Antibody variants against a lytic transglycosylase

The target is a lytic transglycosylase from Burkholderia cepacia: MMGGEPPVVPPNFPVLACVVQAAHQNDIPLALLLAIGKQEGGRVGMRKPNTDGSTDNGPMQINNRAWGARLSTYGITMDMVADDPCVNVHTAAFILRTEINSAGGNVWFGVGHYHSRTPWRANQYMQLVWKRYQPIVEELERLGYRD

The starting antibody Fv, numbered sequentially along each chain, is: VH: QVQLVQSGAEVKKPGSSVKVSCKASGGAFALAAISWVRQAPGQGLEWMGWINHIIVAENYAQKFQGRVIITADESSNTAYMELNSLKSEDTAVYYCAKIVVHSTNPNGTSSTLTLDIWGQGTMVTVSS VL: DIVLTQTPLSLPVSLGDQASISCRSSQSLLHSNGNTNLHWYLQKPGQSPKLLIYKVSERASGVPDRFSGSGSGTDFTLKISRVEAEDLGVYFCSQTDGKSVSTFGAGTKLELK

Computed backbone of the complex, before any changes:
């Protein structure tokens, strides 16, 4: 733990060490991953139903319809995603990197696509995450985090 | 099909370390998720930990936390398990096993993970 | 921590007998989504373990139908309708939790009388 006091994380969010590692391993700014976590507002064990019969799972609210089949080929079940906080955040960071790469390296398009491929929903999501991102960047700098 | 081939038997002194290799062959994502399990002579199976090198995640059994390091080298398609500060009770056969997800429907809502593909095992003997 | 208790630890049989092996979990393995991640492995002498049954009752590929699994909650059973020589070895029940942690029972040795 750097700096003495940890960054603010949502309740029931994965332990900070896992978030830092997931961000580093996927070349995602730590502040961005934390901002998405705050915006999603999920918790360990959460299986939030959607109208199409899919669920949003765990702290980072990963959708099983969008990702379940692909994650299966990587040896990851949706129960792991919902119930294991570190698997959840590592999976979310991997998904975000995948969406950024699919957007030609455009980080904020990737952030929007994490939530929805519908342009107005993606744009709204980007703006909500941006609002959370700015204070988190300032807090991390105060605590001595450089990513 | 996927095959896992482990490094050969080792004899170690107490206090030393051992690093066992597990080379995967036979398909895309052969090394994606690997678990390590050991079996002391005449005893049952004991899970040690796992690595998923696609999402870059790992977890270790509490008993081994701080003594075991599980890694993977993508370029050689090889996973490793290193056990430090060896004691005589660490004498065992060490297995790598590929984690495979089984599902009874295409939505993944009835998925489970199993250890479906195992290496041949590596005997590690710790004696003074 | 989940503990799996197998009984018996040793099961002497004659070829052609029916065999029954019990696995009891210290906690219910029934997930709120209806899944039960209880599996059975067979380790033949001198070999690595092999998956036999997954999710209580689903036979792995190539497993003969003389093997069947059943149970729910905390109590699970593996049955072999007619034991063959190739069935001898140690049977382990196992569970996996949502954190990918695997737990094994102590094993039941199926052996000739």
């Amino acid at each position: 733990m750097m700096g003495g006091e940890p960054p603010v994380v949502p309740p029931n969010f994965p332990v900070l060490a896992c978030v830092v590692q997931a961000a580093h391993q996927n070349d995602i700014p730590l502040a961005l991953l934390l901002a998405i976590g705050k915006q999603e507002g999920g918790r360990v064990g959460m299986r939030k139903p959607n109208t199409d019969g899919s669920t949003d799972n765990g702290p980072m609210q990963i959708n099983n319809r969008a990702w379940g089949a692909r994650l299966s080929t990587y040896g990851i079940t949706m129960d792991m995603v919902a119930d294991d906080p570190c698997v959840n955040v590592h999976t979310a960071a991997f998904i975000l990197r995948t969406e950024i790469n699919s957007a030609g390296g455009n980080v904020w398009f990737g952030v929007g696509h994490y939530h929805s491929r519908t342009p107005w929903r993606a744009n709204q999501y980007m703006q909500l995450v941006w609002k959370r991102y700015q204070p988190i960047v300032e807090e991390l700098e105060r605590l001595g985090y450089r990513d | 099909q996927v095959q896992l081939v482990q490094s050969g038997a080792e004899v170690k002194k107490p206090g030393s370390s051992v690093k066992v290799s597990c080379k995967a062959s036979g398909g895309a994502f052969a090394l994606a998720a690997i678990s390590w399990v050991r079996q002391a002579p005449g005893q049952g199976l004991e899970w040690m930990g796992w690595i998923n090198h696609i999402i870059v995640a790992e977890n270790y059994a509490q008993k081994f936390q701080g003594r075991v390091i599980i890694t993977a080298d993508e370029s050689s398609n090889t996973a490793y398990m290193e056990l430090n500060s060896l004691k005589s009770e660490d004498t065992a056969v060490y297995y790598c096993a590929k984690i495979v997800v089984h599902s009874t429907n295409p939505n993944g809502t009835s998925s489970t993970l199993t250890l479906d593909i195992w290496g041949q095992g590596t005997m590690v003997t710790v004696s003074s | 921590d989940i503990v799996l208790t197998q009984t018996p630890l040793s099961l002497p049989v004659s070829l052609g007998d029916q065999a029954s092996i019990s696995c009891r979990s210290s906690q219910s393995l029934l997930h709120s989504n209806g899944n039960t991640n209880l599996h059975w492995y067979l380790q033949k002498p001198g070999q690595s373990p092999k998956l036999l049954i997954y999710k209580v009752s689903e036979r792995a590929s190539g497993v003969p139908d003389r093997f069947s699994g059943s149970g729910s909650g905390t109590d699970f059973t593996l049955k072999i309708s007619r034991v063959e020589a190739e069935d001898l070895g140690v049977y382990f029940c196992s569970q996996t939790d949502g954190k990918s942690v695997s737990t094994f029972g102590a094993g039941t040795k199926l052996e000739l009388k």

All structures and binding effects here come from computation, not measurement.

Q: Does changing heavy-chain isoleucine 55 to phenylalanine and light-chain asparagine 37 to valine damage the interface?

A: Yes, predicted binding suffers badly. In CDR-H2, Ile55 nestles against target Ile76, His90 and Phe94, and its backbone hydrogen-bonds to His90. Light-chain Asn37 only grazes target Asp79. The variant cannot be placed reliably, so neither replacement can be singled out.

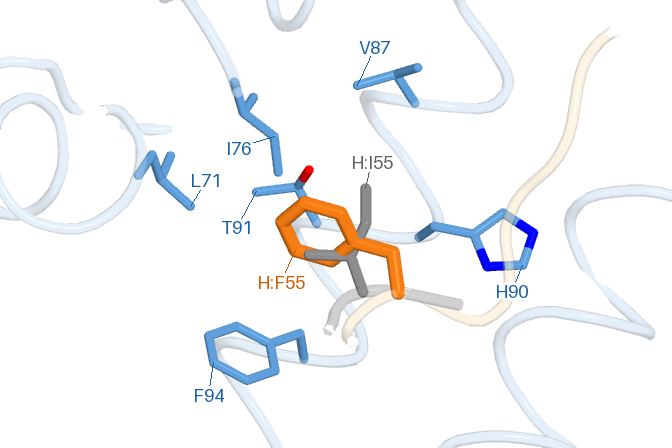
Heavy-chain isoleucine 55 (gray) to phenylalanine (orange), overlaid on the earlier pose near target Ile76, His90 and Phe94 (blue). Only one of the repeated predictions is pictured each time, with dashes for its possible hydrogen bonds; only those that persist from model to model count as bonds in the text.

Q: Is heavy-chain asparagine 52 to arginine an improvement or a regression over the incumbent?

A: A predicted regression. Asn52 hydrogen-bonds to the backbone of target Tyr74 and rests on Ile76. Arginine loses both interactions, merely brushing Tyr74, Met80 and Val87, though heavy-chain Leu113 gains contact with target Gly75. A short polar side chain seems to fit better.

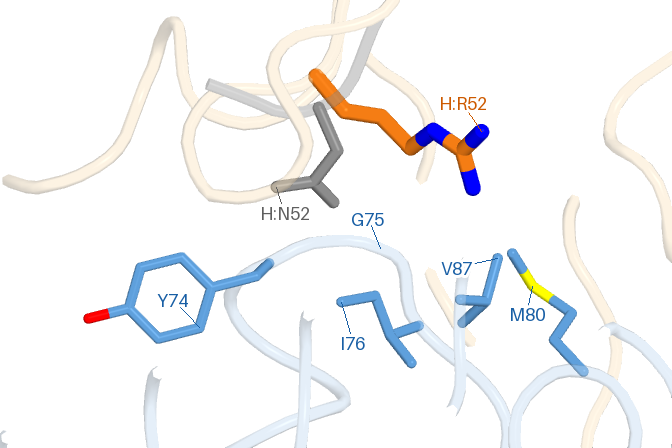
Heavy-chain asparagine 52 to arginine, with target Tyr74, Ile76 and Met80.

Q: Are heavy-chain alanine 32 to phenylalanine and light-chain glycine 98 to histidine expected to increase affinity?

A: No; a large decrease is expected. Ala32 sits against target Tyr74, while Gly98 skims target Asp79, Met80, Asp83 and Asp84. Either new ring might crowd the interface, but no dependable pose emerges to show it.

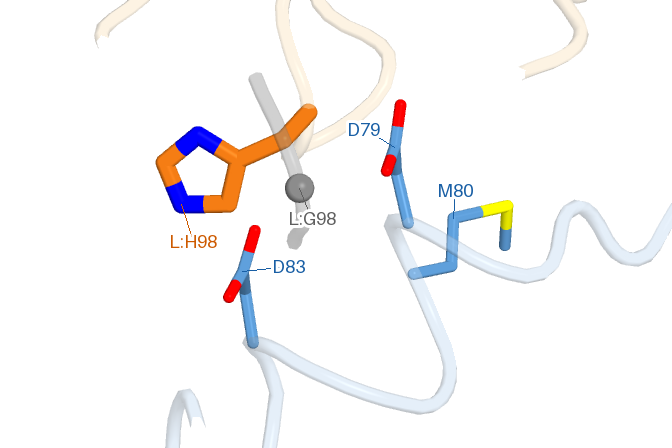
Light-chain glycine 98 to histidine, with target Asp79, Met80 and Asp83.

Q: Does pairing heavy-chain asparagine 52 to arginine with light-chain asparagine 35 to serine harm the interface?

A: Yes, predicted binding suffers. Arg52 again gives up the bond to target Tyr74, and the shorter Ser35 loses asparagine's hydrogen bond to target Asp79. Heavy-chain Ala33 and Leu113 gain contacts with target Tyr74 and Gly75, respectively. Arginine is unfavorable alone, so serine's share is unclear.

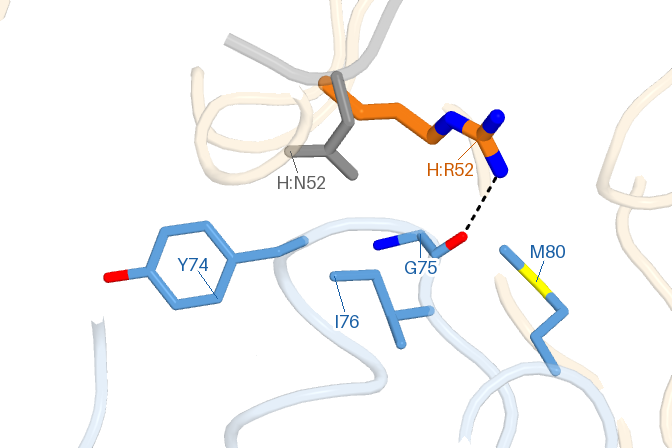
Heavy-chain asparagine 52 to arginine, with target Tyr74, Gly75 and Ile76.

Q: Is heavy-chain isoleucine 55 to serine a step forward or back?

A: A step back in predicted binding. Serine touches target Ile76 and Val87 but loses Phe94 and both the packing and the bond with His90. It is probably too small and polar for this largely hydrophobic patch.

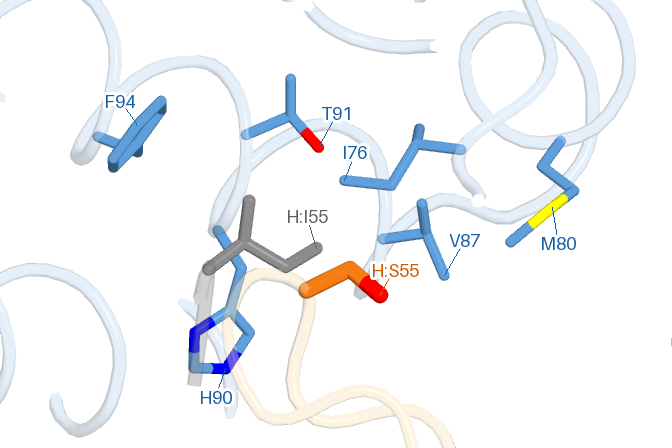
Heavy-chain isoleucine 55 to serine, with target Ile76, Val87, His90 and Phe94.

Q: Should heavy-chain isoleucine 55 to glycine, with light-chain lysine 99 to aspartate, raise affinity?

A: No; a steep drop is expected. Glycine removes the side chain that meets target Ile76, His90 and Phe94, while aspartate puts negative charge where lysine grazes target Asp83 and Asp84. Both could hurt, but the variant's pose is too uncertain to tell.

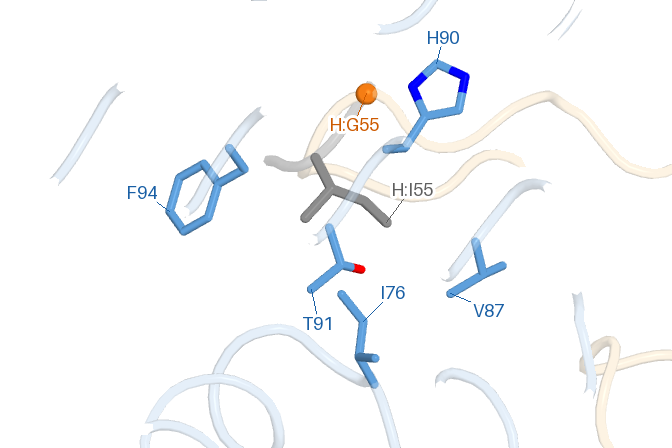
Heavy-chain isoleucine 55 to glycine, overlaid on the earlier pose near target Ile76, His90 and Phe94.

Q: Does heavy-chain isoleucine 54 to serine weaken the interface?

A: Yes, binding is predicted to suffer. Ile54 lies against the rings of target Tyr74 and Phe94. The serine variant has no trustworthy pose, but lost hydrophobic packing is a plausible cause.

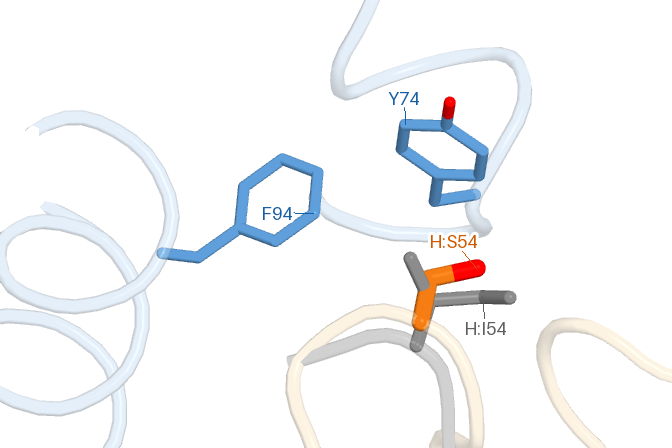
Heavy-chain isoleucine 54 to serine, with target Tyr74 and Phe94.

Q: For binding, is heavy-chain valine 56 to arginine an improvement or a regression?

A: A predicted improvement. Like valine, arginine leans on target Gln25 and bonds through its own backbone to target His90. Its long polar side chain also hydrogen-bonds to the backbone of Gln25, which probably explains the gain. Arg56 joins the incumbent.

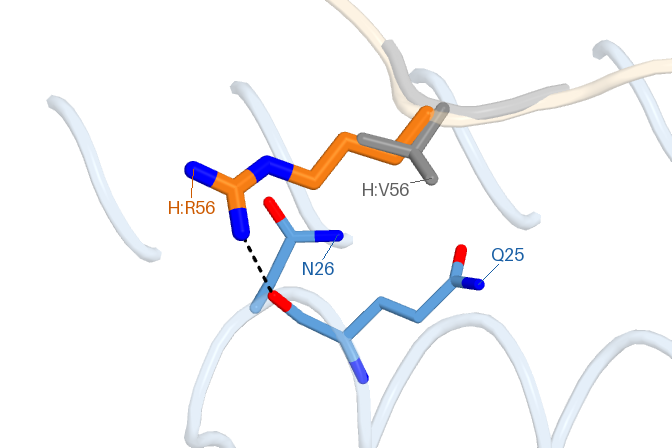
Heavy-chain valine 56 to arginine, with target Gln25 and Asn26.

Q: Are heavy-chain phenylalanine 29 to tyrosine and light-chain asparagine 33 to serine expected to strengthen binding?

A: Yes, an increase is expected. Tyr29 keeps an aromatic ring against target Tyr74, and Ser33 preserves the hydrogen bond to target Asp79. These unchanged contacts do not explain the gain or show which replacement supplies it. Both are carried forward.

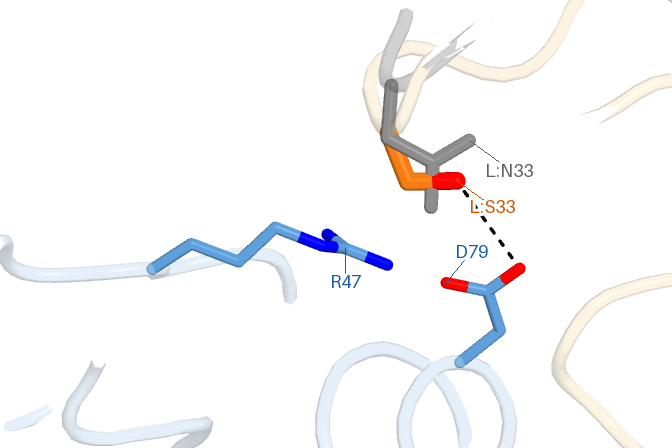
Light-chain asparagine 33 to serine, with target Arg47 and Asp79.

Q: Do heavy-chain threonine 109 to valine and light-chain serine 32 to tryptophan damage the interface?

A: No, predicted binding holds about level. Position 109 only grazes target Asn64 either way. Trp32 lies against target Arg47, which serine scarcely reaches, but light-chain Ser33 loses its bond to target Asp79. These effects may cancel, and the incumbent stays.

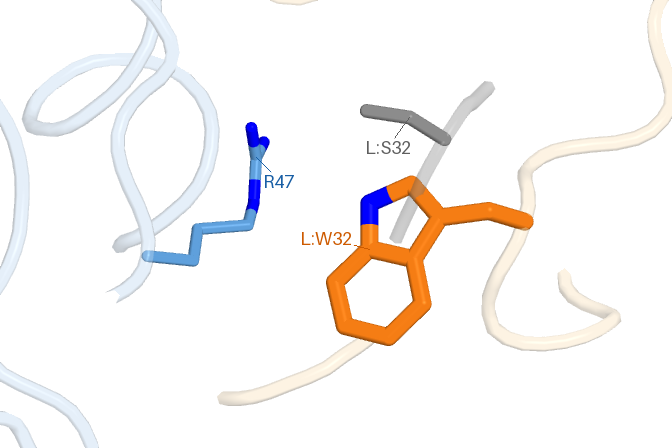
Light-chain serine 32 to tryptophan, with target Arg47.

Q: Is heavy-chain isoleucine 55 to phenylalanine, with heavy-chain glutamate 58 to proline, better or worse than the incumbent?

A: Far worse, by prediction. Ile55 now contacts target Ile76, Val87, His90, Thr91 and Phe94; phenylalanine meets only Cys86, Val87 and His90, without the backbone bond. Pro58 loses glutamate's faint contact with target Gln21. Heavy-chain Tyr29 gains target Thr73, but heavy-chain Trp50 loses target Val87, and heavy-chain Arg56 and Ala57 lose their hold on His90. The bulky ring, the rigid proline or both may displace CDR-H2.

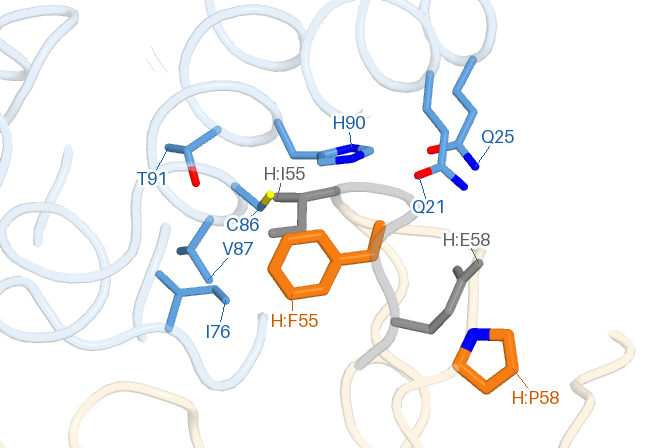
Heavy-chain isoleucine 55 to phenylalanine and glutamate 58 to proline, with target Gln21, Val87 and His90.

Q: Is light-chain serine 100 to asparagine expected to increase affinity?

A: No; little change is expected. In the incumbent, this CDR-L3 serine skims target Met80 and Asp84. Asparagine rests more fully on Met80, but a polar amide probably gains little from methionine. Serine stays.

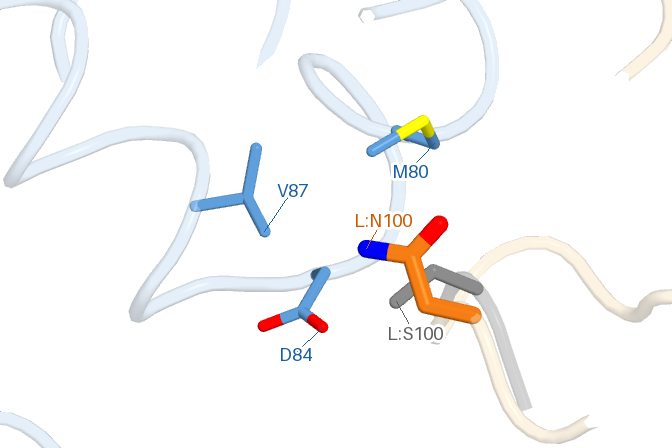
Light-chain serine 100 to asparagine, with target Met80 and Asp84.

Q: Do light-chain glycine 98 to phenylalanine and light-chain serine 100 to tryptophan hurt the interface?

A: Yes, predicted binding suffers severely. Both original residues touch the target only lightly, whereas Phe98 presses on target Asp83 and Trp100 on target Met80. More contact need not help: the rings may crowd CDR-L3, or phenylalanine may shield a charged aspartate from water.

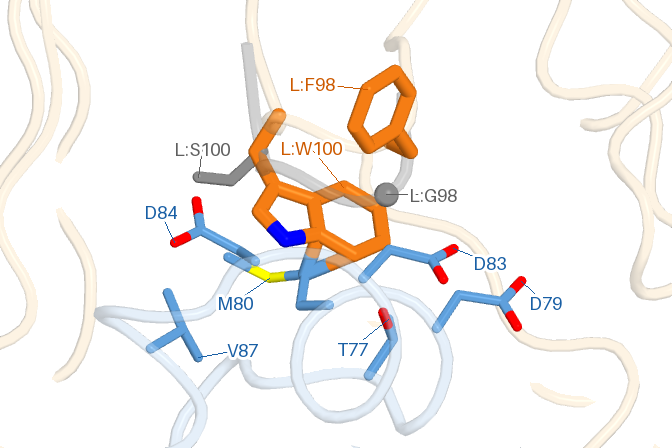
Light-chain glycine 98 to phenylalanine and serine 100 to tryptophan, with target Met80 and Asp83.

Q: Are heavy-chain alanine 57 to leucine and heavy-chain glycine 108 to tyrosine an improvement or a regression?

A: A predicted improvement. Leucine extends alanine's contact with target His90 to Cys86 and Val87. In CDR-H3, Gly108 barely reaches target Met78, while tyrosine lies on helical target residues Gly68, Ala69 and Ser72, whose small size may leave room for a ring. The added packing apparently outweighs the loss of heavy-chain Arg56's backbone bond to His90. Both replacements enter the incumbent, their separate contributions unknown.

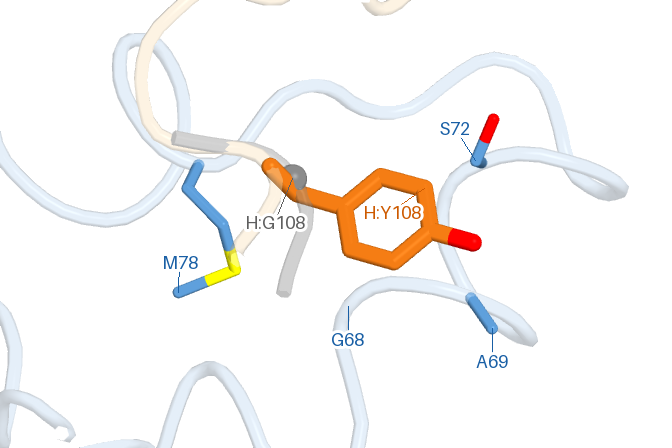
Heavy-chain glycine 108 to tyrosine, with target Gly68, Ala69 and Ser72.

Q: Should heavy-chain asparagine 107 to phenylalanine strengthen binding?

A: No; about the same affinity is expected. The backbone of Asn107 hydrogen-bonds to target Asn64. Phenylalanine drops that bond and only brushes target Asn64 and Arg65, suggesting that the bond contributes little. Asparagine stays.

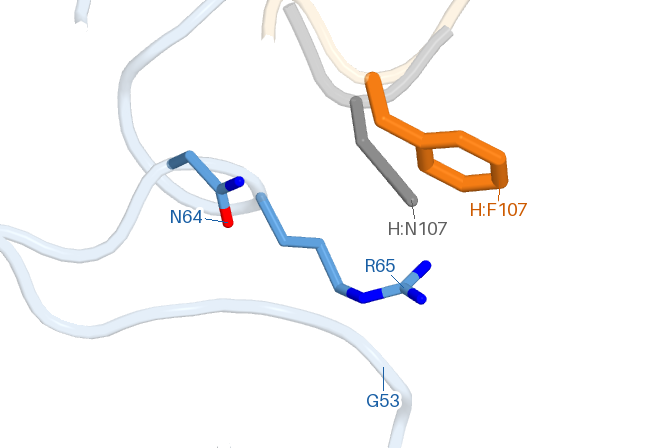
Heavy-chain asparagine 107 to phenylalanine, with target Asn64 and Arg65.

Q: Does heavy-chain isoleucine 55 to phenylalanine, with light-chain histidine 31 to arginine, damage the interface?

A: Yes, predicted binding falls sharply. Phe55 keeps the backbone bond to target His90 and gains target Leu71 and Tyr74, but stops packing against Val87 and His90. Heavy-chain Trp50, Asn52 and Arg56 lose, respectively, target Val87, target Ile76 and the bond to target Gln25.

Arg31 still touches target Asp79 and turns histidine's hydrogen bond to target Asp83 into a salt bridge, while light-chain Ser32 gains a bond to target Arg47. However, Arg31 sits near that same positively charged Arg47. Repulsion, a disturbed CDR-H2 or both may be responsible.

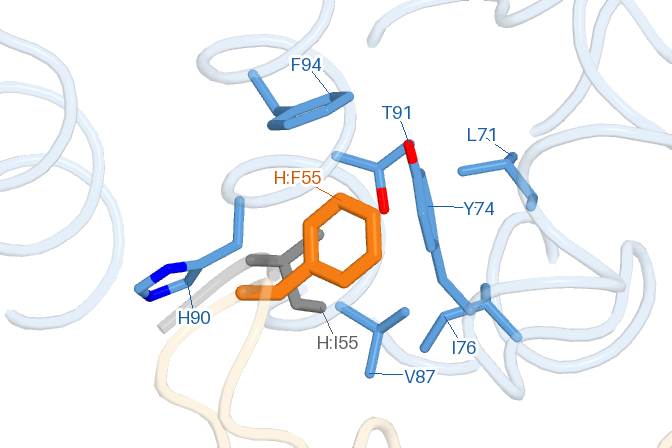
Heavy-chain isoleucine 55 to phenylalanine, with target Leu71, Tyr74, Ile76 and Phe94.

Q: Is heavy-chain asparagine 107 to phenylalanine, with light-chain lysine 99 to threonine, a gain or a loss?

A: Neither; it is predicted to perform on par. Phe107 trades the backbone bond to target Asn64 for packing on target Arg65. Thr99 grazes target Asp84, where lysine also skims Asp83, so that positive charge seems dispensable. The incumbent stays.

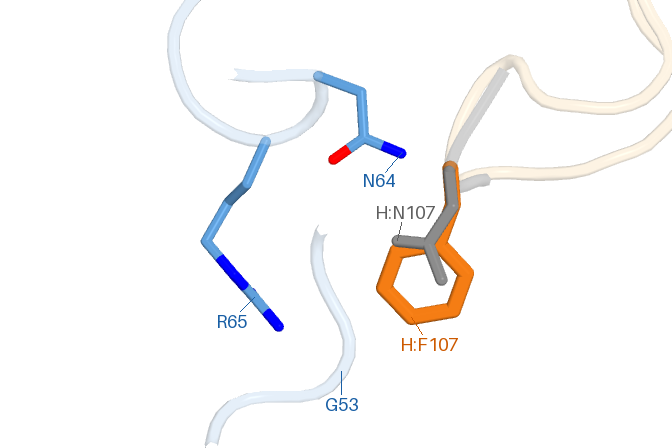
Heavy-chain asparagine 107 to phenylalanine, with target Gly53, Asn64 and Arg65.

The best design overall carries heavy-chain Tyr29, Arg56, Leu57 and Tyr108 with light-chain Ser33. It is predicted to bind far better than the start, with a confidently modelled interface: VH: QVQLVQSGAEVKKPGSSVKVSCKASGGAYALAAISWVRQAPGQGLEWMGWINHIIRLENYAQKFQGRVIITADESSNTAYMELNSLKSEDTAVYYCAKIVVHSTNPNYTSSTLTLDIWGQGTMVTVSS VL: DIVLTQTPLSLPVSLGDQASISCRSSQSLLHSSGNTNLHWYLQKPGQSPKLLIYKVSERASGVPDRFSGSGSGTDFTLKISRVEAEDLGVYFCSQTDGKSVSTFGAGTKLELK

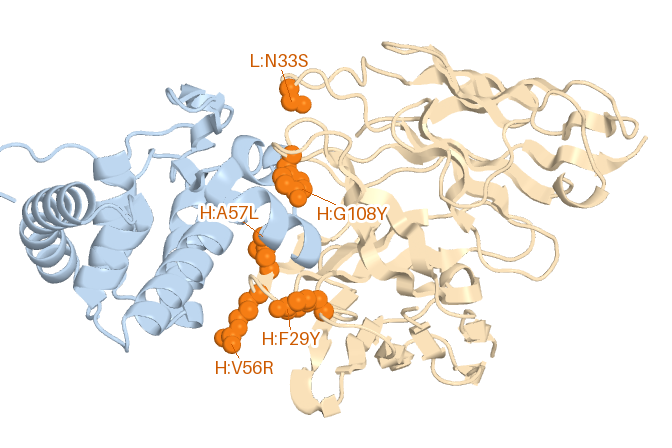
The final complex, with the target pale blue, the binder pale orange and side chains that differ from the start as orange spheres.

The predictions favor a hydrophobic CDR-H2 against target Tyr74, Ile76, Val87, His90 and Phe94. Heavy-chain positions 54 and 55 do best with isoleucine, position 52 with asparagine bonding to the target backbone, and position 56 with arginine reaching target Gln25. Heavy-chain Leu57 and Tyr108 are favored as a pair that broadens the packing, as is heavy-chain Tyr29 with light-chain Ser33. Light-chain His31, Ser33 and Asn35 supply compact hydrogen-bonding partners for target Asp79 and Asp83.

The predictions disfavor arginine at heavy-chain 52 and serine at 54 or 55. Phenylalanine or glycine at heavy-chain 55 and rings at light-chain 98 also look risky, though they appear only alongside other replacements. Extra bulk seems useful where it adds packing while leaving the hydrophobic core in place.